# A minibinder against a winged helix-turn-helix domain

A tryptophan in a loop is the most distinctive residue of this site, which also takes in a helical surface rich in lysine. The target is a winged helix-turn-helix domain-containing protein from Hyphomicrobiales, and the binder is a three-helix protein of 78 residues. All structures and binding effects here are computed, not measured.

Target sequence: MQPDCTCPVCGSSVTEIPVTILPERGMVVANGRFANLTGHEMLILQRLAEVFPRVLSKEAALEWMYQFNPDEEPEIKIIDVYVCKVRKKLAPIGVRIDTLWGKGYALAISSKPQIVSEAA

Starting binder: DRERELFMEFLEWLKKKGLPEKAEKFRNFYIRYKEFMKNMIEDDEEFERTAYELAGIMQEVDKFFAKFDEAREKEKNN

Here is the predicted structure of the unmutated complex.
């Protein structure tokens, strides 16, 4: 168990396995594992990935999630609840989300996630 | 770590502003929040109920933390 160590084949430092997000499948892949997210959970994760490594404000997350349903926009605290749900589902695959007090949330990972869209 | 140190600095700032009861409330919140994040509640209904409770307190924390950030920014510019 030498996690996130050196790859003996390539000789380069292998510090972390990339995160892949498949929005149409509601799926996140990391560290040889996967997690399934609901629609709102996936929307938050996609935005966190898109702004990485910057902080995603709660206001920006809420606007992103309800941009096509503005009349249904809930109170801002729902963002905290959805982030809690995403954290619970992503913990087993090793993807962490940092809380930056007074600012918002950011992915605590080494490199920008890859978002893979399926063509219809 | 740095996030915890900043939060403790925020609590000290609250005490200096004459809000020691608020500082204690937010200290208890911080302990609960870290434990909640560490010990993932398995029951979905209990998890969501706890998350909503913490989110309610977190809104107040964020409000005061923003004032703390403003105060720190003023000192840097002066």
């Amino acid at each position: 168990m030498q996690p996130d160590c050196t790859c003996p084949v390539c000789g380069s430092s292998v510090t972390e396995i990339p995160v892949t997000i498949l929005p149409e499948r509601g799926m996140v892949v990391a560290n040889g594992r996967f997690a399934n997210l609901t629609g709102h959970e996936m929307l938050i994760l996609q935005r966190l990935a898109e702004v990485f490594p910057r902080v995603l404000s709660k206001e920006a997350a809420l606007e992103w999630m309800y941009q096509f349903n503005p009349d249904e926009e809930p109170e801002i605290k729902i963002i905290d609840v959805y982030v809690c749900k995403v954290r619970k589902k992503l913990a087993p695959i090793g993807v962490r989300i940092d809380t930056l007090w007074g600012k918002g949330y950011a992915l605590a990972i080494s490199s920008k996630p890859q978002i893979v869209s399926e063509a219809a | 770590d740095r996030e915890r140190e900043l939060f403790m600095e925020f609590l000290e700032w609250l005490k200096k502003k004459g809000l020691p009861e608020k500082a204690e409330k937010f200290r208890n919140f911080y302990i609960r929040y870290k434990e909640f994040m560490k010990n993932m509640i398995e029951d979905d209904e209990e998890f969501e109920r706890t998350a909503y409770e913490l989110a309610g307190i977190m809104q107040e924390v964020d409000k005061f933390f923003a004032k703390f950030d403003e105060a720190r920014e003023k000192e840097k510019n002066n």

In the starting design, side chains from all three binder helices surround target Trp101. Binder helix 3 runs along target Lys77, Asp80, Val81, Cys84 and Lys85, and the loop before it meets target Lys88. Each mutant is made from, and compared with, the best design so far, called the reference. Target residues are labelled as such, and all others belong to the binder.

## The charged patch at target Lys77 and Asp80

The first mutant combines Gly56Glu and Met58Lys in helix 3, where Gly56 only grazes target Lys77 and Met58 rests against target Asp80 and Trp101. Predicted affinity is higher, and this becomes the reference. Glu56 forms a salt bridge with target Lys77. Binder Lys58 keeps the methionine's packing and adds a salt bridge to target Asp80 and a hydrogen bond to target Tyr105. Together these gains seem to outweigh the nearby positive charge of target Lys58 and a lost bridge from Asp69 to target Lys103.

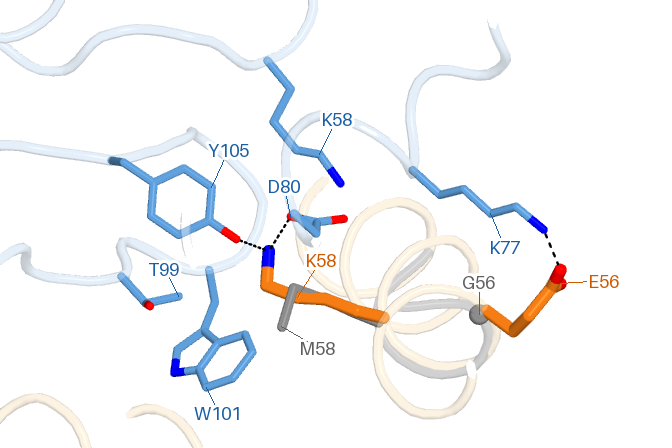
Met58Lys and Gly56Glu, with old side chains in gray, new ones in orange, and target residues including Lys58, Lys77, Asp80, Trp101 and Tyr105 in blue. Here and below, any dashes link polar atoms that lie close in one sampled model; the text counts only contacts that most of the models share.

Phe29Tyr, Phe36Ser and Glu56Ser alter residues that touch target Trp101, Cys84 and Lys77, respectively. The mutant comes out behind in the prediction. Tyr29 still meets the tryptophan, but Ser36 has no stable contact, Ser56 offers only a hydrogen bond, and Glu3 loses its hydrogen bond to target Trp101. Lost packing and lost charge pairing may both contribute.

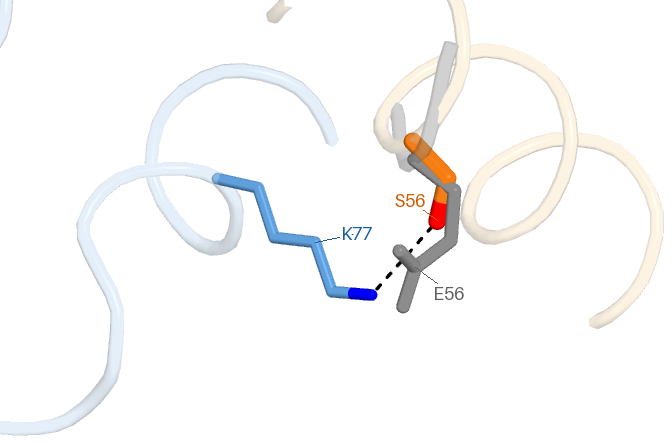
Glu56Ser beside target Lys77.

Asp1Ser changes the binder's N-terminal residue, which has no lasting contact with the target. The mutation is predicted to be helpful and is carried forward. Ser1 has no such contact either, so the interface does not explain the gain.

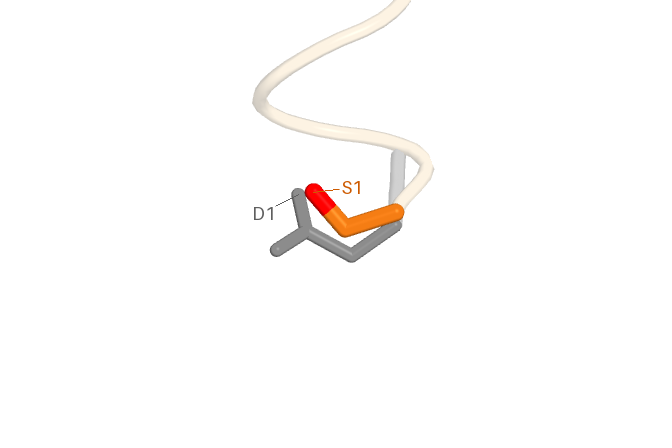
Asp1Ser, with no target residue near enough to draw.

## Helices 2 and 3 against the target's helical surface

Met37Leu, Ile41Pro and Asp69Leu span the interface. Met37 in helix 2 lies against target Arg87, the backbone of loop residue Ile41 hydrogen-bonds to target Lys88, and Asp69 in helix 3 hardly reaches target Trp101 and Lys103. Predicted binding is stronger, and all three join the reference. Leu37 and Pro41 preserve the old contacts, Leu69 packs against target Lys103, and Met40 gains contact with target Arg87. Leucine may suit the lysine's hydrocarbon stem, and proline may stiffen the loop, but their shares cannot be separated.

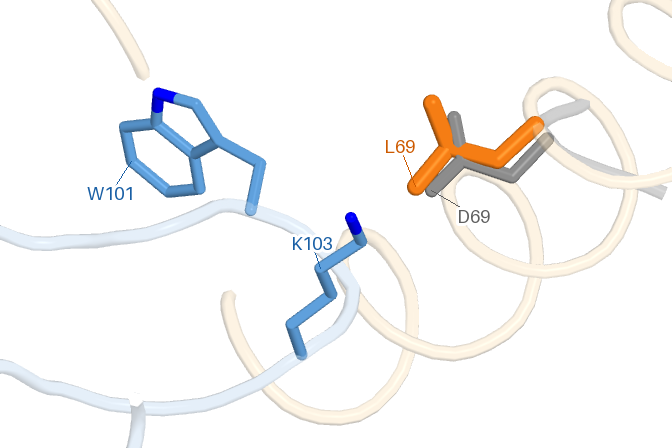
Asp69Leu with target Trp101 and Lys103.

Tyr33Asn comes paired with Ala55Leu. Tyr33 in helix 2 hydrogen-bonds to target Arg87 and Thr99 and leans on target Thr99 and Trp101, while Ala55 in helix 3 just brushes target Lys77, Asp80 and Val81. Predicted affinity is far lower. The binder sits in a different pose, with Asn33 disengaged and Leu55 against target Lys77 and Val81. Asparagine is probably too short to replace the tyrosine, and leucine may crowd the helices where they approach each other.

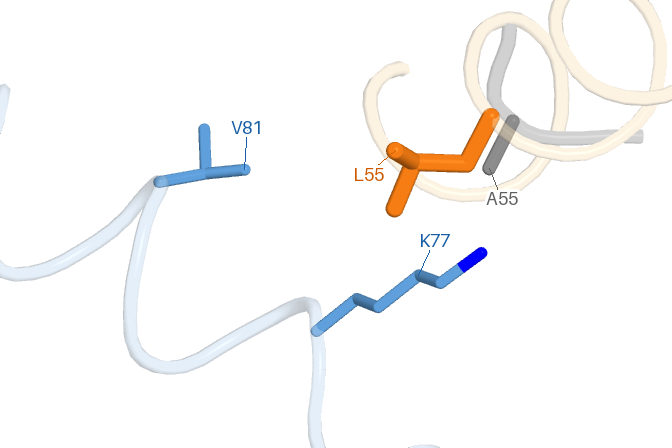
Ala55Leu with target Lys77 and Val81, the old binder overlaid on the new pose.

Glu56Asp shortens the acid that pairs with target Lys77. Predicted binding is about the same, and the reference keeps glutamate. Aspartate makes the same salt bridge, suggesting that exact reach matters little here.

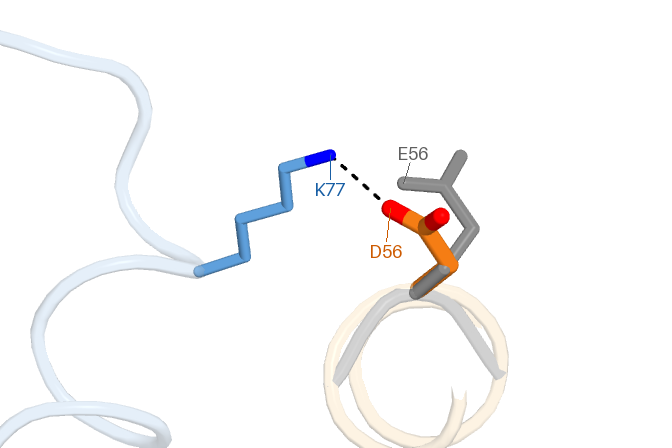
Glu56Asp next to target Lys77.

Leu37Met, Glu56Gly and Lys58Met restore starting residues. In the reference, Leu37 touches target Arg87, Glu56 pairs with target Lys77, and binder Lys58 engages target Asp80, Trp101 and Tyr105. The reversal is predicted to be harmful. Both methionines keep their packing, but the salt bridges from positions 56 and 58 and the hydrogen bond to target Tyr105 disappear. Their loss is the likely cost, in agreement with the first mutant.

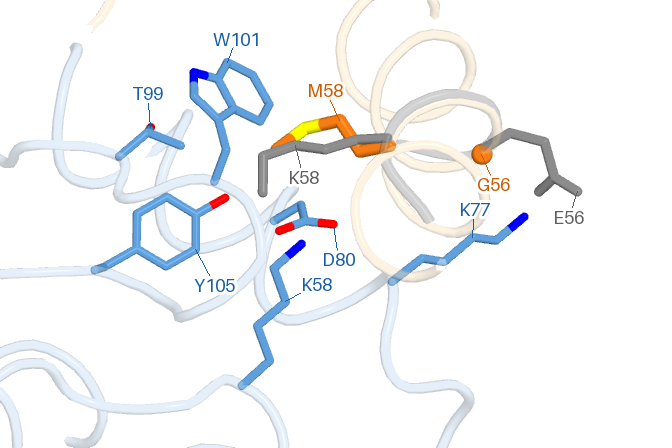
Lys58Met and Glu56Gly among target Lys58, Lys77, Asp80, Trp101 and Tyr105.

Leu37Ile moves the branch point of the side chain lying on target Arg87. It is predicted to be harmless, with no real gain, and is not adopted. Ile37 keeps that contact, and the Glu42 backbone gains a hydrogen bond to target Lys88. Either hydrophobic shape appears to fit.

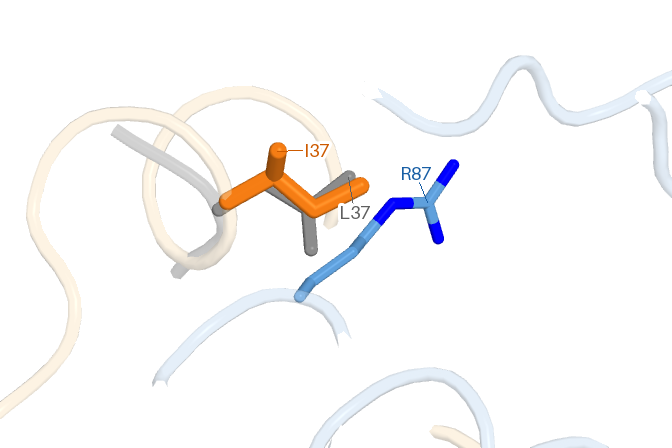
Leu37Ile beside target Arg87.

## Around target Trp101

Phe65Leu replaces a helix 3 ring that covers target Trp101 and Gly102. Predicted binding is weaker. Leu65 still touches both, but Val61 loses the tryptophan, and Asp62 loses its packing and its hydrogen bond to the backbone of target Gly102. The broad, flat ring may hold this loop in place for its neighbours.

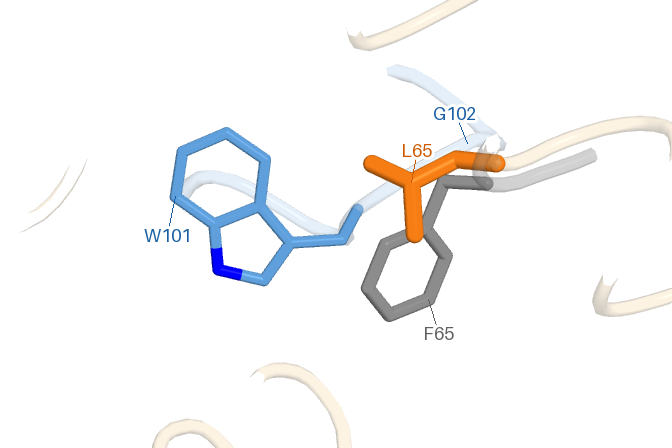
Phe65Leu with target Trp101 and Gly102.

Phe7Leu, Leu37Glu and Ala55Leu change one residue in each helix. Phe7 contacts target Trp101, Leu37 contacts target Arg87, and Ala55 skims target Lys77, Asp80 and Val81. In the prediction this mutant comes out far behind. Glu37 forms a salt bridge with the arginine, but Leu7 lets go of the tryptophan. Leu55 presses on target Asp80, Val81 and Cys84, while nearby Ala51, Tyr52 and binder Lys58 lose packing. Bulk at position 55 may be wedging the helices apart, although the other mutations could share the cost.

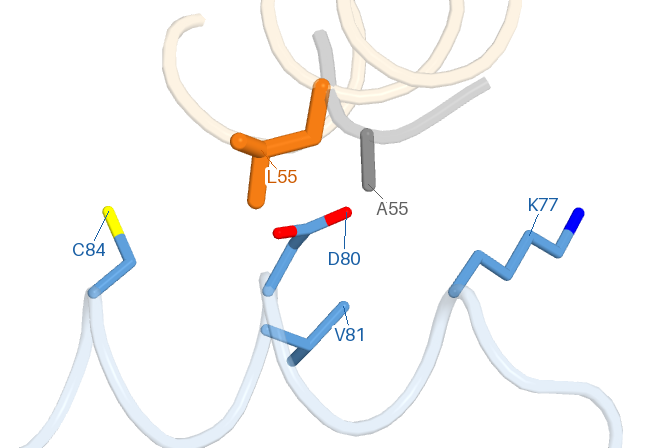
Ala55Leu with target Lys77, Asp80, Val81 and Cys84.

Lys58His replaces the binder lysine that bridges to target Asp80, hydrogen-bonds to target Tyr105 and touches target Trp101. Predicted affinity is essentially unchanged, and lysine stays. His58 keeps the packing without those polar bonds, and Glu56 adds packing against target Lys77. Relief from repulsion by target Lys58 may offset the losses, and the bridge to target Asp80 appears dispensable.

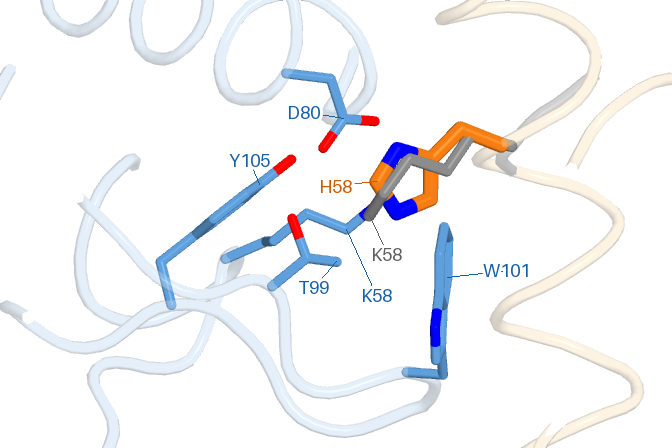
Lys58His among target Lys58, Asp80, Thr99, Trp101 and Tyr105.

Phe7Leu, Glu42Ile and Lys58Arg are tried together. Phe7 lies on target Trp101, loop residue Glu42 scarcely meets target Lys88, and binder Lys58 contacts target Asp80, Trp101 and Tyr105. The combination has lower predicted affinity. Leu7 reaches the tryptophan this time, the Ile42 backbone hydrogen-bonds to target Lys88, and Arg58 reproduces the lysine's interactions. The cost may lie elsewhere: Gln59 leaves target Ile76, Val61 leaves the tryptophan, and Asp62 loses its hydrogen bond to target Gly102.

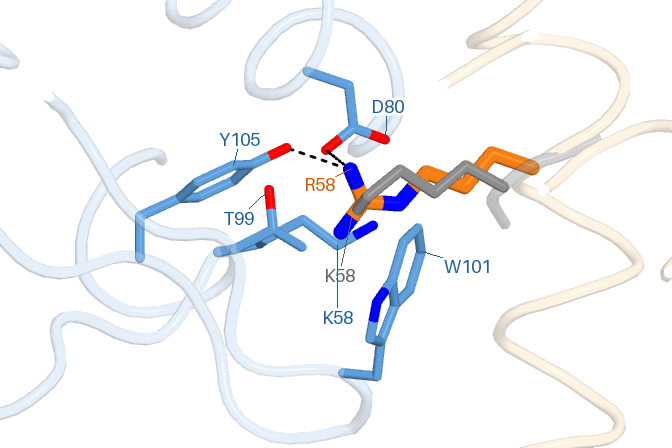
Lys58Arg among target Lys58, Asp80, Thr99, Trp101 and Tyr105.

## Along helix 3, from target Lys88 to Lys103

Another mutant carries Glu42Tyr, Phe47Asp and Ala55Thr. Phe47 lies across target Cys84, Lys85 and Lys88, whereas Glu42 only grazes target Lys88, as Ala55 does target Lys77, Asp80 and Val81. Predicted binding is much weaker. Tyr42 touches target Lys88, Asp47 forms a salt bridge with it, and Thr55 meets target Asp80 and Val81, but Glu48, Tyr52 and Gln59 lose packing. Helix 3 is probably seated less well, through loss of the ring, crowding at position 55, or both.

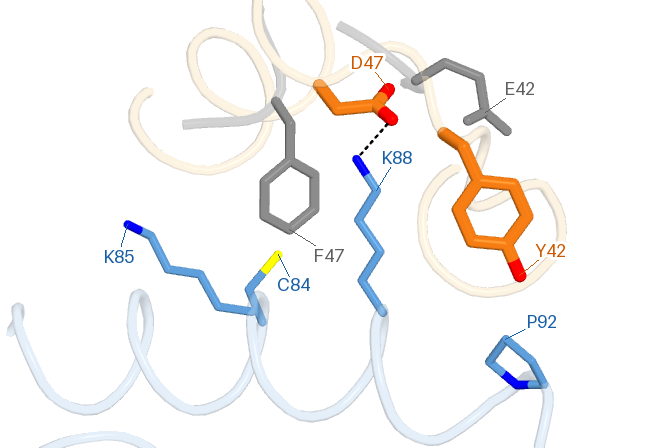
Phe47Asp and Glu42Tyr with target Cys84, Lys85, Lys88 and Pro92.

Pro41Asp, Asp62His and Leu69Met affect both ends of the site. The Pro41 backbone bonds to target Lys88, and Leu69 rests on target Lys103. Asp62, though close to the like charge of target Asp80, pairs with target Lys58 and hydrogen-bonds to target Gly102. The set is predicted to be very harmful. The binder cannot be placed reliably, so no new contacts can be read. Loss of the Asp62 interactions is one plausible cause.

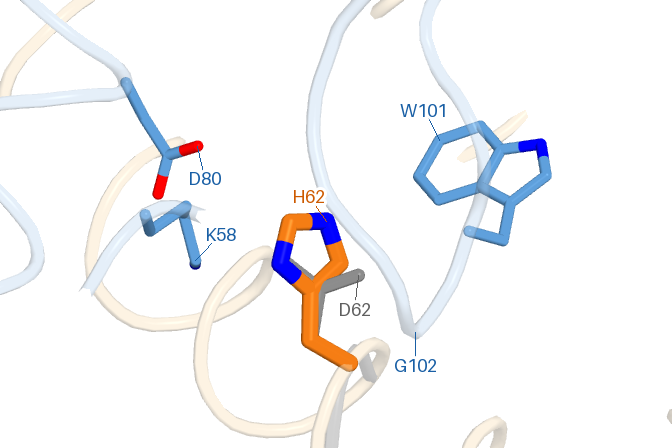
Asp62His overlaid on the earlier design's pose, with target Lys58, Asp80, Trp101 and Gly102.

Phe47Trp and Ala51Leu enlarge residues that touch target Cys84, and the accompanying Asp62Gln neutralizes the partner of target Lys58. Predicted affinity is much lower, again with no trustworthy binding geometry. Crowding near the cysteine, the missing charge, or both could be responsible.

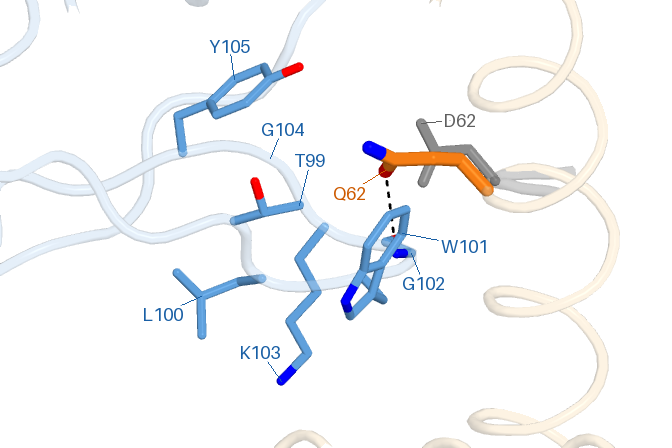
Asp62Gln with the target segment from Thr99 to Tyr105.

Phe47His and Leu69Tyr replace the ring over target Cys84, Lys85 and Lys88 and the leucine on target Lys103. The mutant comes out about level in the prediction and is not kept. His47 still covers target Cys84 and Lys88. Tyr69 touches target Gly102 and Lys103 and hydrogen-bonds to the backbone of target Trp101. A ring of modest size may suffice at position 47, unless gains from Tyr69 are masking a loss.

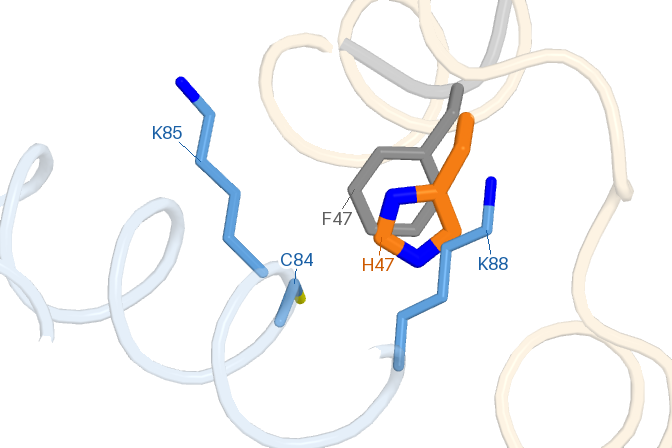
Phe47His with target Cys84, Lys85 and Lys88.

Phe29Tyr and Ala51Glu alter residues in contact with target Trp101 and Cys84, respectively. Together they are predicted to be harmful. Tyr29 keeps its contact, and Glu51 packs among target Val81, Cys84 and Lys85, forming a salt bridge with the lysine. Meanwhile Tyr52 trades target Ile78 and Val81 for target Lys77, so the larger residue at 51 may disturb hydrophobic packing. Tyr29 also appears in an earlier mutant with weaker predicted binding and cannot be excluded as a cause.

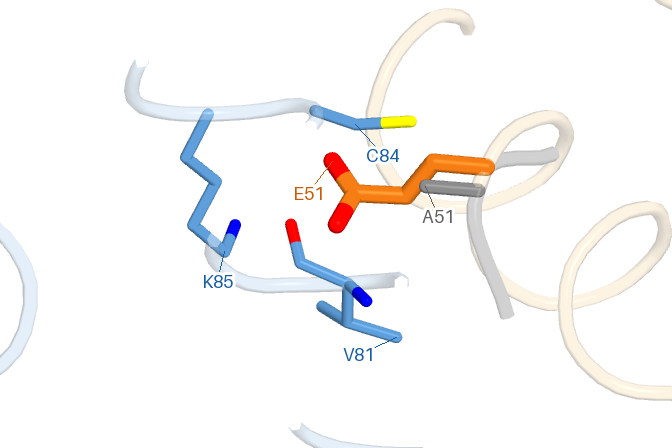
Ala51Glu with target Val81, Cys84 and Lys85.

Phe7His makes a ring on target Trp101 more polar, while Gln59Leu replaces the glutamine lying against target Ile76 and Lys77. The pair comes out far behind in the prediction. No dependable pose emerges, so contacts cannot explain the result or assign it to either mutation.

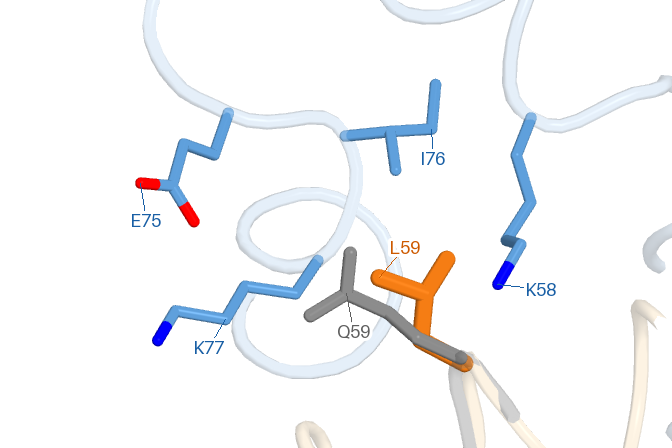
Gln59Leu overlaid on the earlier design's pose, with target Lys58, Glu75, Ile76 and Lys77.

Glu56Asp and Leu69Phe change the partners of target Lys77 and Lys103. Predicted affinity is about the same, and the reference stands. Asp56 keeps the salt bridge, and Phe69 covers target Gly102 and Lys103. That added packing may balance the contacts that Asp62 loses with target Gly102 and Gln59 with target Ile76.

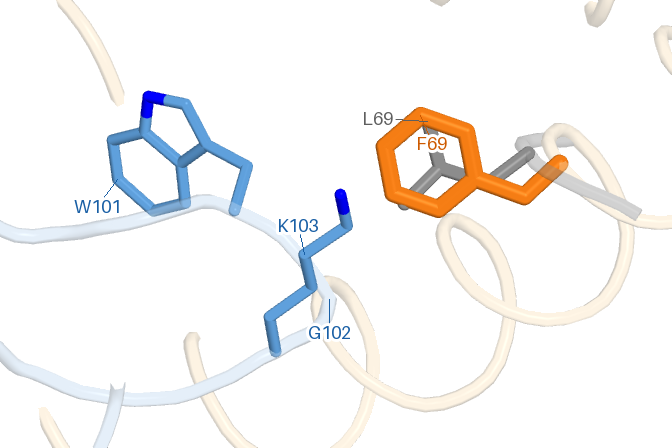
Leu69Phe with target Trp101, Gly102 and Lys103.

## The interface as a whole

The best design carries Asp1Ser, Met37Leu, Ile41Pro, Gly56Glu, Met58Lys and Asp69Leu. Its predicted binding is far stronger than that of the starting design, and its interface is modelled with confidence.

Final binder: SRERELFMEFLEWLKKKGLPEKAEKFRNFYIRYKEFLKNMPEDDEEFERTAYELAEIKQEVDKFFAKFLEAREKEKNN

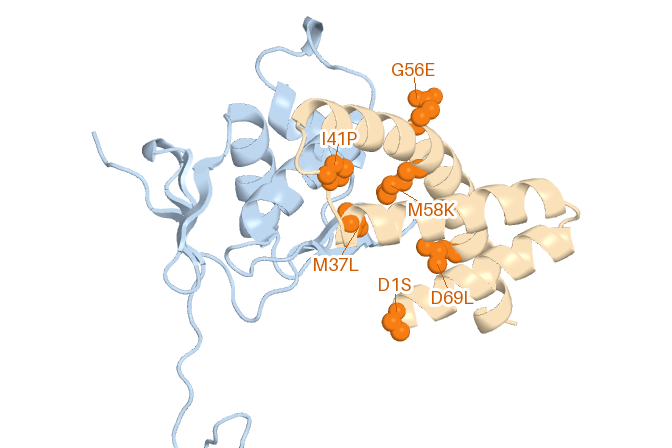
The final complex, with the target in pale blue, the binder in pale orange, and side chains that differ from the start as orange spheres.

The predictions favor an aromatic enclosure for target Trp101, built from Phe7, Phe29, Tyr30, Tyr33 and Phe65. The evidence is most direct for Phe65, where leucine alone lowers predicted affinity. They also favor acids facing the target's lysines: glutamate or aspartate at 56 for target Lys77, and probably Asp62 for target Lys58. Asp44 and Glu48 pair with target Lys88 and Lys85 but remain untested.

Other positions allow a choice. Binder position 58 accepts lysine or histidine, and position 37 accepts leucine or isoleucine against target Arg87. In the combinations tried, position 69 accommodates leucine, phenylalanine or tyrosine, and position 47 phenylalanine or histidine. Ser1 is favored for reasons the contacts do not show.

Where helix 3 passes target Val81 and Cys84, the predictions favor keeping Ala51 and Ala55 small. Every mutant that enlarges either has weaker predicted binding, although each carries other mutations too. They also argue against trading packing for charge, since new salt bridges from positions 37, 47 and 51 all occur in mutants that lose packing and come out behind.